Biochemist: A histidine from the triad that gives HIT proteins their name lies in a strand at this site, among leucines and other histidines. Our target is a HIT family protein from Ligilactobacillus acidipiscis, and the binder is a nanobody, with both chains numbered sequentially.

Target: MCLFCQIIAHQIPSYKIWEGETTLIILDNAQDMNYHMLIMPKKHVTNIMACDQETLSHLIKVIQMISNHCIDHGFTGVNILNANGKAAGQLIQHLHFHLLARKNGWY

Starting nanobody: QVQLVESGGGLVQAEGSLRLSCLVSGDISSNDSMGWYRQAPGKQREFVARIITLFFKDYADSVRGRFTISKDNSKKTLYLQMGSLQPEDTAVYYCRLGLVPSYWGQGTQVTVSS

Co-folded model of the target and the binder:
């Protein structure tokens, strides 16, 4: 059972900031000033290539929702990261997106 | 099973440089993020730099342009190259592996004198 499946099954504690029927958003435990969130389907889907279109479409809508929430609460931008496959840097084989909320620009 | 061993801290004059190292032992294939945090006396621990998905590098605004994070996968070592050091960079620096859960090193003291 992968790390995210254990979190979804309540076997590992997490800071769950939003939970829908099919999607979970958790917050990084460090809780630094540039918030780091993980958005994932509750079902185990390895990567974007294995994900059905309905699930993927819903994931993108959830990512937009939480991004808008960040902007409404004083953040000025977000980075959205997704790696698919070990060669691309995916180390946890459960589809997930990193969202980094930022208050200051790169400059 | 996962162990983080930090080195490279010390005393340095302002405008000087230091390179911190973090040797990671154990299985790191289940962790998407590696990074550096720091804690000055009387302050909360703060983010310094991280690598996400092995490629994306992110820095705190206070260190951007002065610090460089890098990783040598063959040596299982995370580095923090610190340049243009100022007294406000004085802190204990911690290496971190993973997000939930995460693993932390013991910390290494960096002291920047004026």
């Amino acid at each position: 059972m992968c790390l995210f499946c254990q979190i979804i099954a309540h076997q590992i504690p997490s800071y769950k900031i939003w939970e829908g029927e099919t999607t979970l958003i958790i917050l990084d435990n460090a809780q630094d000033m540039n918030y780091h969130m993980l958005i994932m389907p509750k079902k185990h889907v390895t990567n974007i290539m294995a994900c059905d279109q309905e699930t993927l479409s819903h994931l993108i809508k959830v990512i937009q929702m939480i991004s808008n929430h960040c902007i409404d609460h004083g953040f000025t931008g977000v980075n959205i990261l997704n790696a698919n496959g070990k060669a691309a840097g995916q180390l946890i084989q459960h589809l997930h997106f990193h969202l980094l909320a930022r208050k200051n620009g790169w400059y | 099973q996962v162990q983080l061993v930090e080195s490279g801290g010390g005393l340095v004059q302002a405008e000087g440089s230091l390179r911190l190292s973090c040797l990671v032992s154990g299985d790191i294939s289940s962790n998407d993020s590696m990074g550096w945090y720091r804690q000055a006396p009387g302050k909360q621990r703060e983010f310094v730099a991280r690598i996400i998905t092995l490629f994306f590098k992110d820095y705190a605004d206070s260190v951007r342009g002065r610090f460089t994070i890098s990783k040598d996968n063959s040596k299982k070592t995370l580095y923090l190259q610190m340049g243009s050091l100022q007294p406000e960079d004085t802190a204990v620096y911690y290496c971190r592996l993973g997000l939930v859960p995460s693993y932390w090193g013991q910390g290494t003291q960096v002291t920047v004198s004026s």

Structural biologist: All the structures here are computed, and each effect on binding is a judgment from the modelled interface, not a measurement.

Biochemist: What does Ser29→Tyr do in the nanobody's CDR1?

Structural biologist: The serine only grazes target Leu91 and Ile92. The replacement is predicted to be neutral. Tyrosine merely brushes Leu91, so its ring apparently finds little to pack against. Ser29 stays.

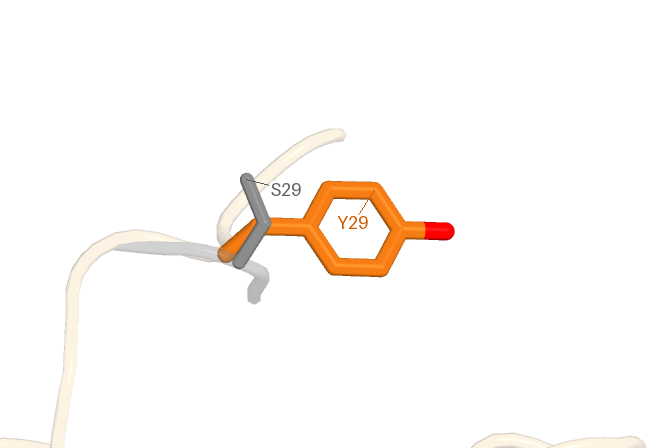
Ser29→Tyr, with no target residue near enough to draw; close-ups show old side chains in gray, new ones in orange and target residues in blue. Dashes in these pictures mark polar contacts in a single prediction; the description keeps to bonds found in a majority of the models.

Biochemist: And Phe56→Gly, in CDR2?

Structural biologist: Phenylalanine rests against target Leu81, Leu100 and Trp106. Predicted affinity falls sharply, and the mutant has no reliable docking position. Glycine probably leaves that hydrophobic patch uncovered and may also loosen the loop. Phe56 is kept.

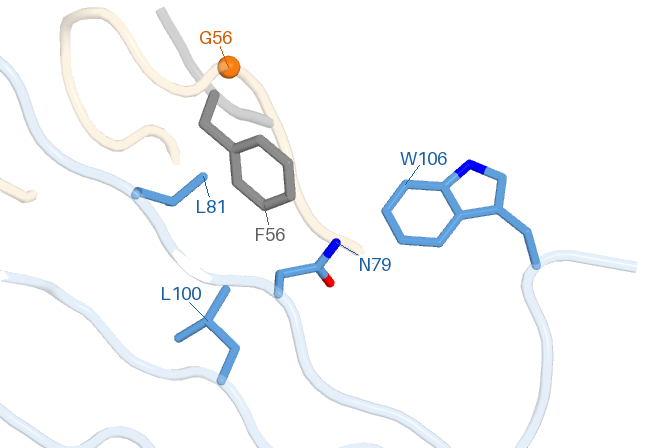
Phe56→Gly, overlaid on the earlier pose, with target Asn79, Leu81, Leu100 and Trp106.

Biochemist: What about Ser29→Thr, Arg50→Val and Tyr59→Gln together?

Structural biologist: Ser29 has its glancing contacts. In CDR2, Arg50 forms a salt bridge with target Asp32 and a hydrogen bond to target His36, while Tyr59 has no consistent partner. This mutant is predicted to bind far worse and is dropped. Thr29 skims target Leu3, and neither Val50 nor Gln59 engages the target steadily. Losing arginine's polar contacts is a plausible cause, though the combination cannot establish that.

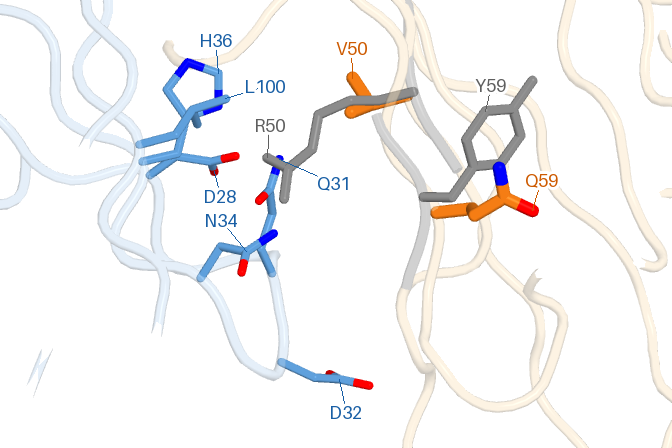
Arg50→Val and Tyr59→Gln, with target residues including Asp32, Asn34 and His36.

Biochemist: How do Ser30→Asp, Asp32→Lys and Phe56→Val fare?

Structural biologist: Ser30 lightly touches target Leu3, Leu91 and Ile92. The nanobody's own Asp32, in CDR1, hydrogen-bonds to target His96 and His98, both triad histidines, and to the backbone of Leu91 and Ile92. Phe56 covers its hydrophobic patch. The set is predicted to be strongly deleterious, with no dependable pose, and is discarded. Lysine cannot accept hydrogen bonds as aspartate does, and valine is much smaller than phenylalanine, so either could be responsible.

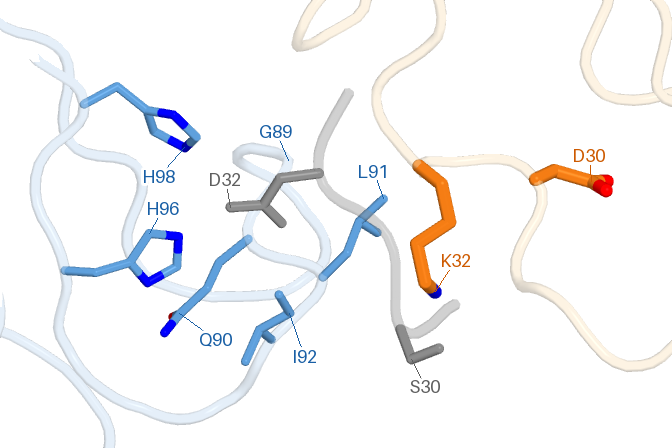
Asp32→Lys and Ser30→Asp, overlaid on the earlier pose, with target Leu91, Ile92, His96 and His98.

Biochemist: What happens with Ile52→Thr, Thr53→Leu and Leu54→Glu in CDR2?

Structural biologist: Ile52 nestles among target His36, Leu81, His98 and Leu100. Thr53 meets target Ala83, and Leu54 lies on target Gly89 and Leu91. Predicted affinity falls, so the starting design stands. Thr52 retains only Leu81 and His98, Leu53 spreads onto Leu81, Asn82 and His98, and Glu54 hardly reaches Gly89. Weaker packing at 52 and 54 may outweigh what leucine adds, but the effects are entangled.

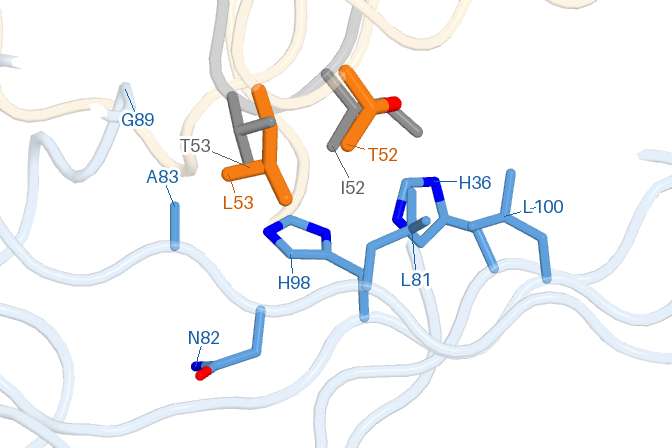
Thr53→Leu and Ile52→Thr, with target residues including His36, Leu81, Ala83, His98 and Leu100.

Biochemist: And Thr53→Asn alone?

Structural biologist: Threonine's packing partner is target Ala83. This replacement is predicted to be beneficial, giving a new best design so far. Asparagine keeps that contact, settles against target Gly89 and hydrogen-bonds to its backbone. Its amide probably reaches a polar partner that the shorter threonine misses.

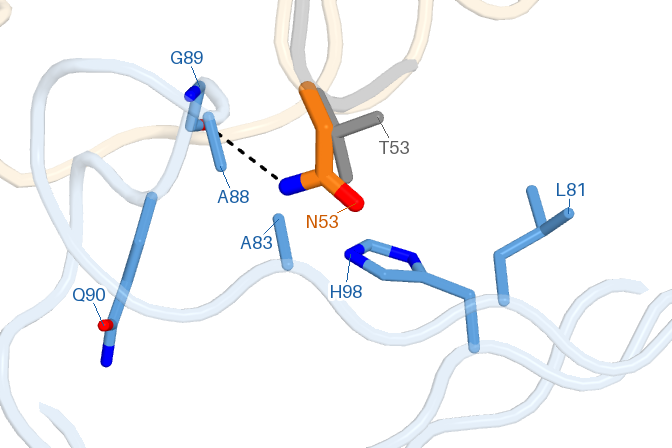
Thr53→Asn, with target residues including Ala83, Gly89 and His98.

Biochemist: With Asn53 in place, what does the nanobody's Asp32→Glu do?

Structural biologist: Here the aspartate bonds to target His96, His98 and the Leu91 backbone, and leans on Ile92. Predicted affinity rises, and Glu32 is carried forward. Glutamate preserves those hydrogen bonds, adds one to the Ile92 backbone and packs against Leu91. The extra methylene seems to seat the carboxylate better along this loop. The gain comes even though nanobody Arg50 gives up its salt bridge, while packing against target His36.

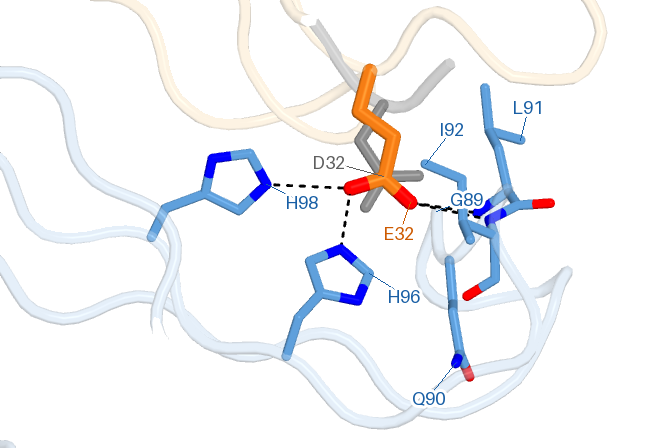
Nanobody Asp32→Glu, with target residues including Leu91, Ile92, His96 and His98.

Biochemist: What about Glu32→Thr at that same position?

Structural biologist: Glutamate links the backbone of target Leu91 and Ile92 with target His96 and His98. The mutant is predicted to bind worse, so Glu32 remains. Threonine only brushes those residues, and hydrogen bonds from nanobody Arg50 and Asn53 disappear too. A short, uncharged side chain presumably cannot span this cluster of donors.

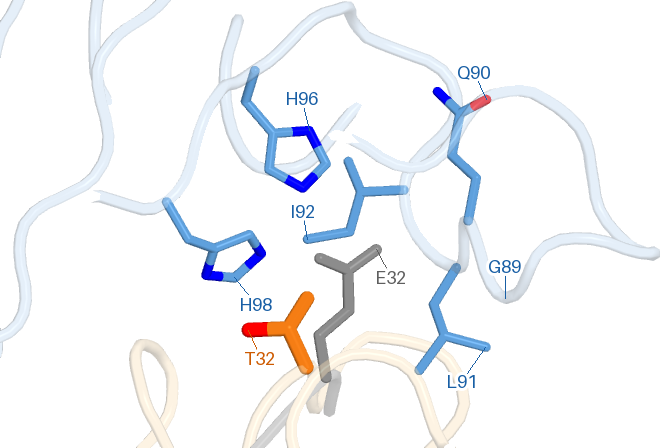
Glu32→Thr, with target residues including Leu91, Ile92, His96 and His98.

Biochemist: How does Asn53→Ile compare with the best design so far?

Structural biologist: Asparagine contacts target Ala83 and Gly89, with a hydrogen bond to the latter's backbone. Isoleucine is predicted to be deleterious and is not adopted. It packs against both and against target His98, but cannot make that bond, and nanobody Arg50 slips off target His36. Additional nonpolar contact seems a poor trade for the amide.

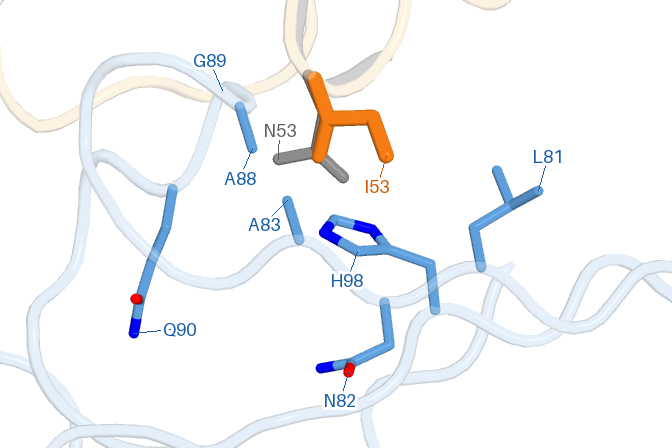
Asn53→Ile, with target residues including Ala83, Gly89 and His98.

Biochemist: What does Arg50→Thr do by itself?

Structural biologist: Arginine now lies against target His36 and hydrogen-bonds to it, close to the like charge of target Arg102. Predicted affinity falls steeply, and Arg50 is retained. Threonine makes no lasting target contact. With no salt bridge to lose in this design, the result suggests that arginine's reach to His36 matters, outweighing any repulsion.

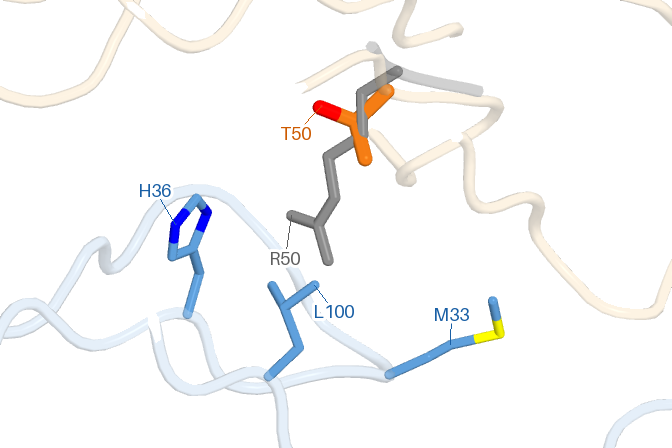
Arg50→Thr, with target Met33, His36 and Leu100.

Biochemist: And Ile52→Thr without other replacements?

Structural biologist: Isoleucine still sits among target His36, Leu81, His98 and Leu100. The mutant is predicted to bind much worse, and no trustworthy pose emerges. Threonine is similarly branched but smaller and polar, so it likely fills this largely nonpolar spot poorly. That fits the earlier combination containing Thr52. Ile52 stays.

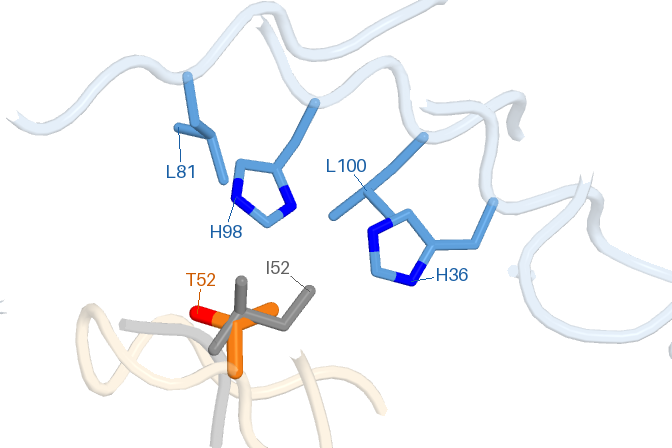
Ile52→Thr, with target His36, Leu81, His98 and Leu100.

Biochemist: In CDR3, what about Val100→Ile?

Structural biologist: Valine packs against Leu3 and Ile7 in a target helix. Predicted affinity is essentially unchanged. Isoleucine meets the same residues, so its added carbon appears to contribute little. The best design so far keeps valine.

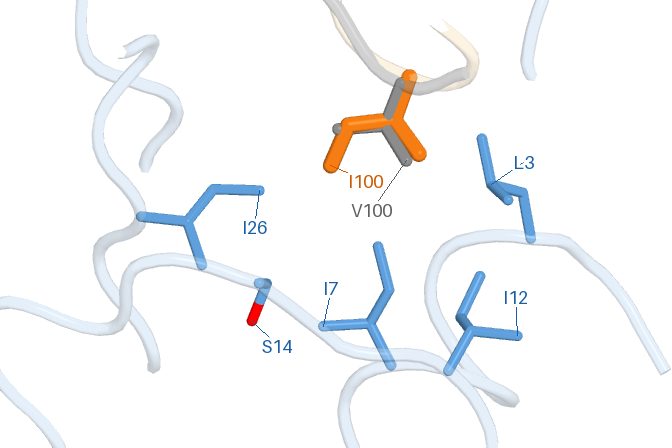
Val100→Ile, with target Leu3, Ile7, Ile12, Ser14 and Ile26.

Biochemist: How do Ser30→Arg, Leu54→Gly and Pro101→Ile behave together?

Structural biologist: Ser30 now rests on target Ile92, Leu54 on target Gly89, and Pro101, in CDR3, just grazes target Leu3. The combination is predicted to be beneficial and becomes the best design so far. Arg30 packs on Leu3, Ile101 covers Leu3 and target Ile12, and Gly54 has no steady contact. Nanobody Arg50 regains its salt bridge to target Asp32 but loses its hydrogen bond to His36. Better coverage around Leu3 may explain the gain, though no single replacement can take the credit.

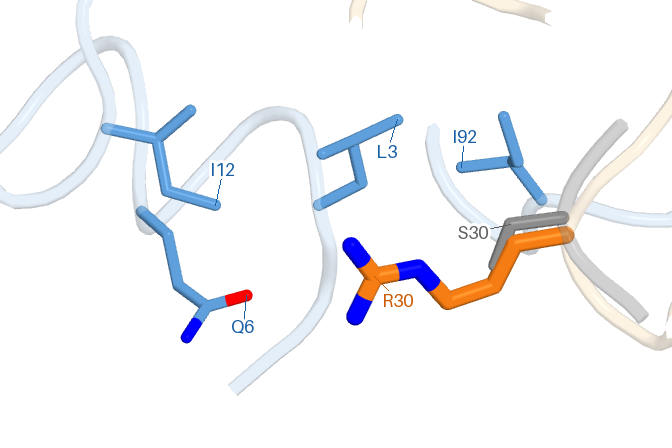
Ser30→Arg, with target Leu3, Gln6, Ile12 and Ile92.

Biochemist: What follows from Leu99→Arg in CDR3?

Structural biologist: Leucine fits against target Asp28, Leu38 and His98. Arginine is predicted to be highly deleterious, so Leu99 stays. The new contacts look attractive and do not readily explain this: a salt bridge to Asp28, a hydrogen bond to His98, and packing on target Leu3, Phe4, Leu38 and Ile92. However, nanobody Glu32 loses its bond to His98, and Val100 its backbone bond to Asp28. Burying a bulky charge here may cost more than it returns.

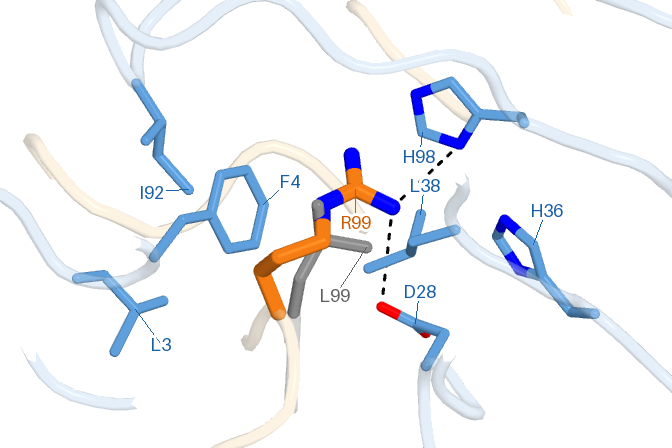
Leu99→Arg, with target residues including Phe4, Asp28, Leu38 and His98.

Biochemist: What about Asn53→Tyr, Phe55→Leu and Ile101→Thr?

Structural biologist: Asn53 now hydrogen-bonds to target His98 as well as the Gly89 backbone. Phe55, in CDR2, skims target Ala88, and Ile101 covers target Leu3 and Ile12. This mutant is predicted to bind worse and is set aside. Tyrosine keeps the His98 bond but not the backbone one, Leu55 has no regular partner, and Thr101 scarcely meets Leu3 or Ile12. Any of these losses might contribute.

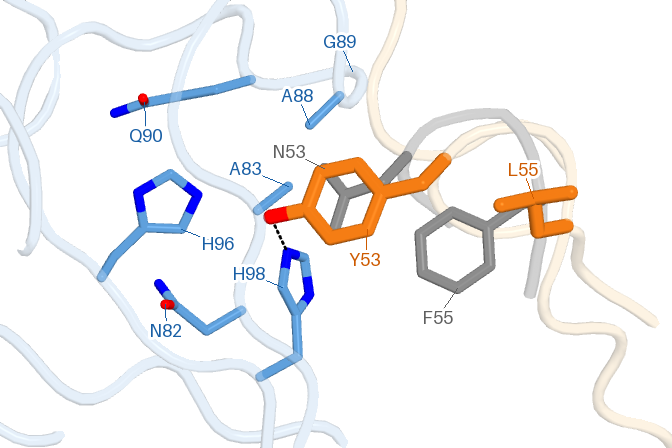
Asn53→Tyr and Phe55→Leu, with target residues including Ala83, Ala88, Gly89 and His98.

Biochemist: And Gly98→Val in CDR3?

Structural biologist: Glycine makes only faint contact with target Asp28. Predicted affinity falls, and Gly98 is kept. Valine packs on target Asn29, and nanobody Arg96 gains bonds to Asn29 and target Asp32, but Arg50 loses its salt bridge and its packing on target His36. The added bulk may shift the loop and disturb those contacts.

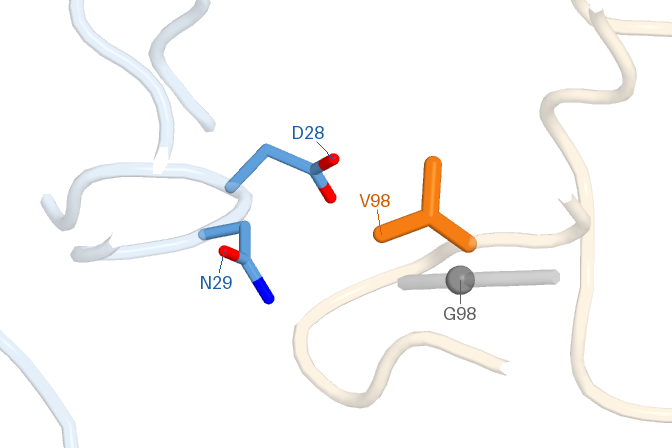
Gly98→Val, with target Asp28 and Asn29.

Biochemist: Which design comes out best overall?

Structural biologist: The one carrying Ser30→Arg, Asp32→Glu, Thr53→Asn, Leu54→Gly and Pro101→Ile. It is predicted to bind far better than the starting nanobody, with a confidently modelled interface.

Final nanobody: QVQLVESGGGLVQAEGSLRLSCLVSGDISRNESMGWYRQAPGKQREFVARIINGFFKDYADSVRGRFTISKDNSKKTLYLQMGSLQPEDTAVYYCRLGLVISYWGQGTQVTVSS

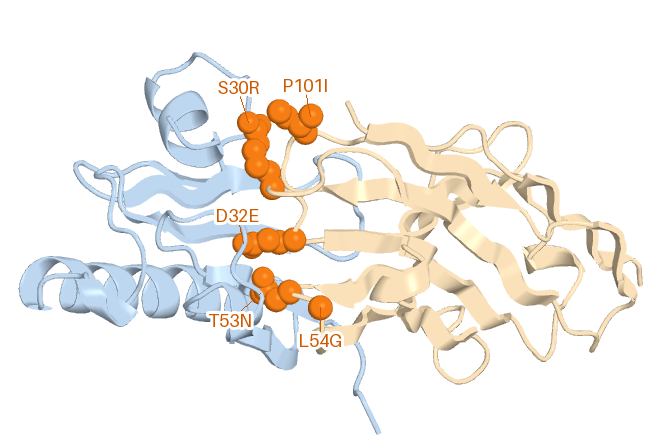
The final complex, with the target pale blue, the nanobody pale orange and side chains that differ from the start as orange spheres.

Biochemist: So what does this target want from a binder?

Structural biologist: The predictions favor a hydrophobic core with precisely placed polar groups around it. Nanobody Ile52 and Phe56 cover target Leu81 and Leu100, while Leu99 meets target Leu38 and His98. Glutamate at nanobody position 32 reaches the triad histidines and the Leu91 and Ile92 backbone, asparagine at 53 bonds to the target's Gly89 backbone, and arginine at 50 extends to target His36 and Asp32. Nonpolar coverage of target Leu3 and Ile12 from position 101 looks helpful, though it is never tested alone. Extra bulk at nanobody positions 29 and 100 makes little predicted difference. The predictions argue against shrinking nanobody residues 50, 52 or 56, threonine at 32, giving up the amide at 53, valine at 98, and arginine at 99, even when it brings a new salt bridge.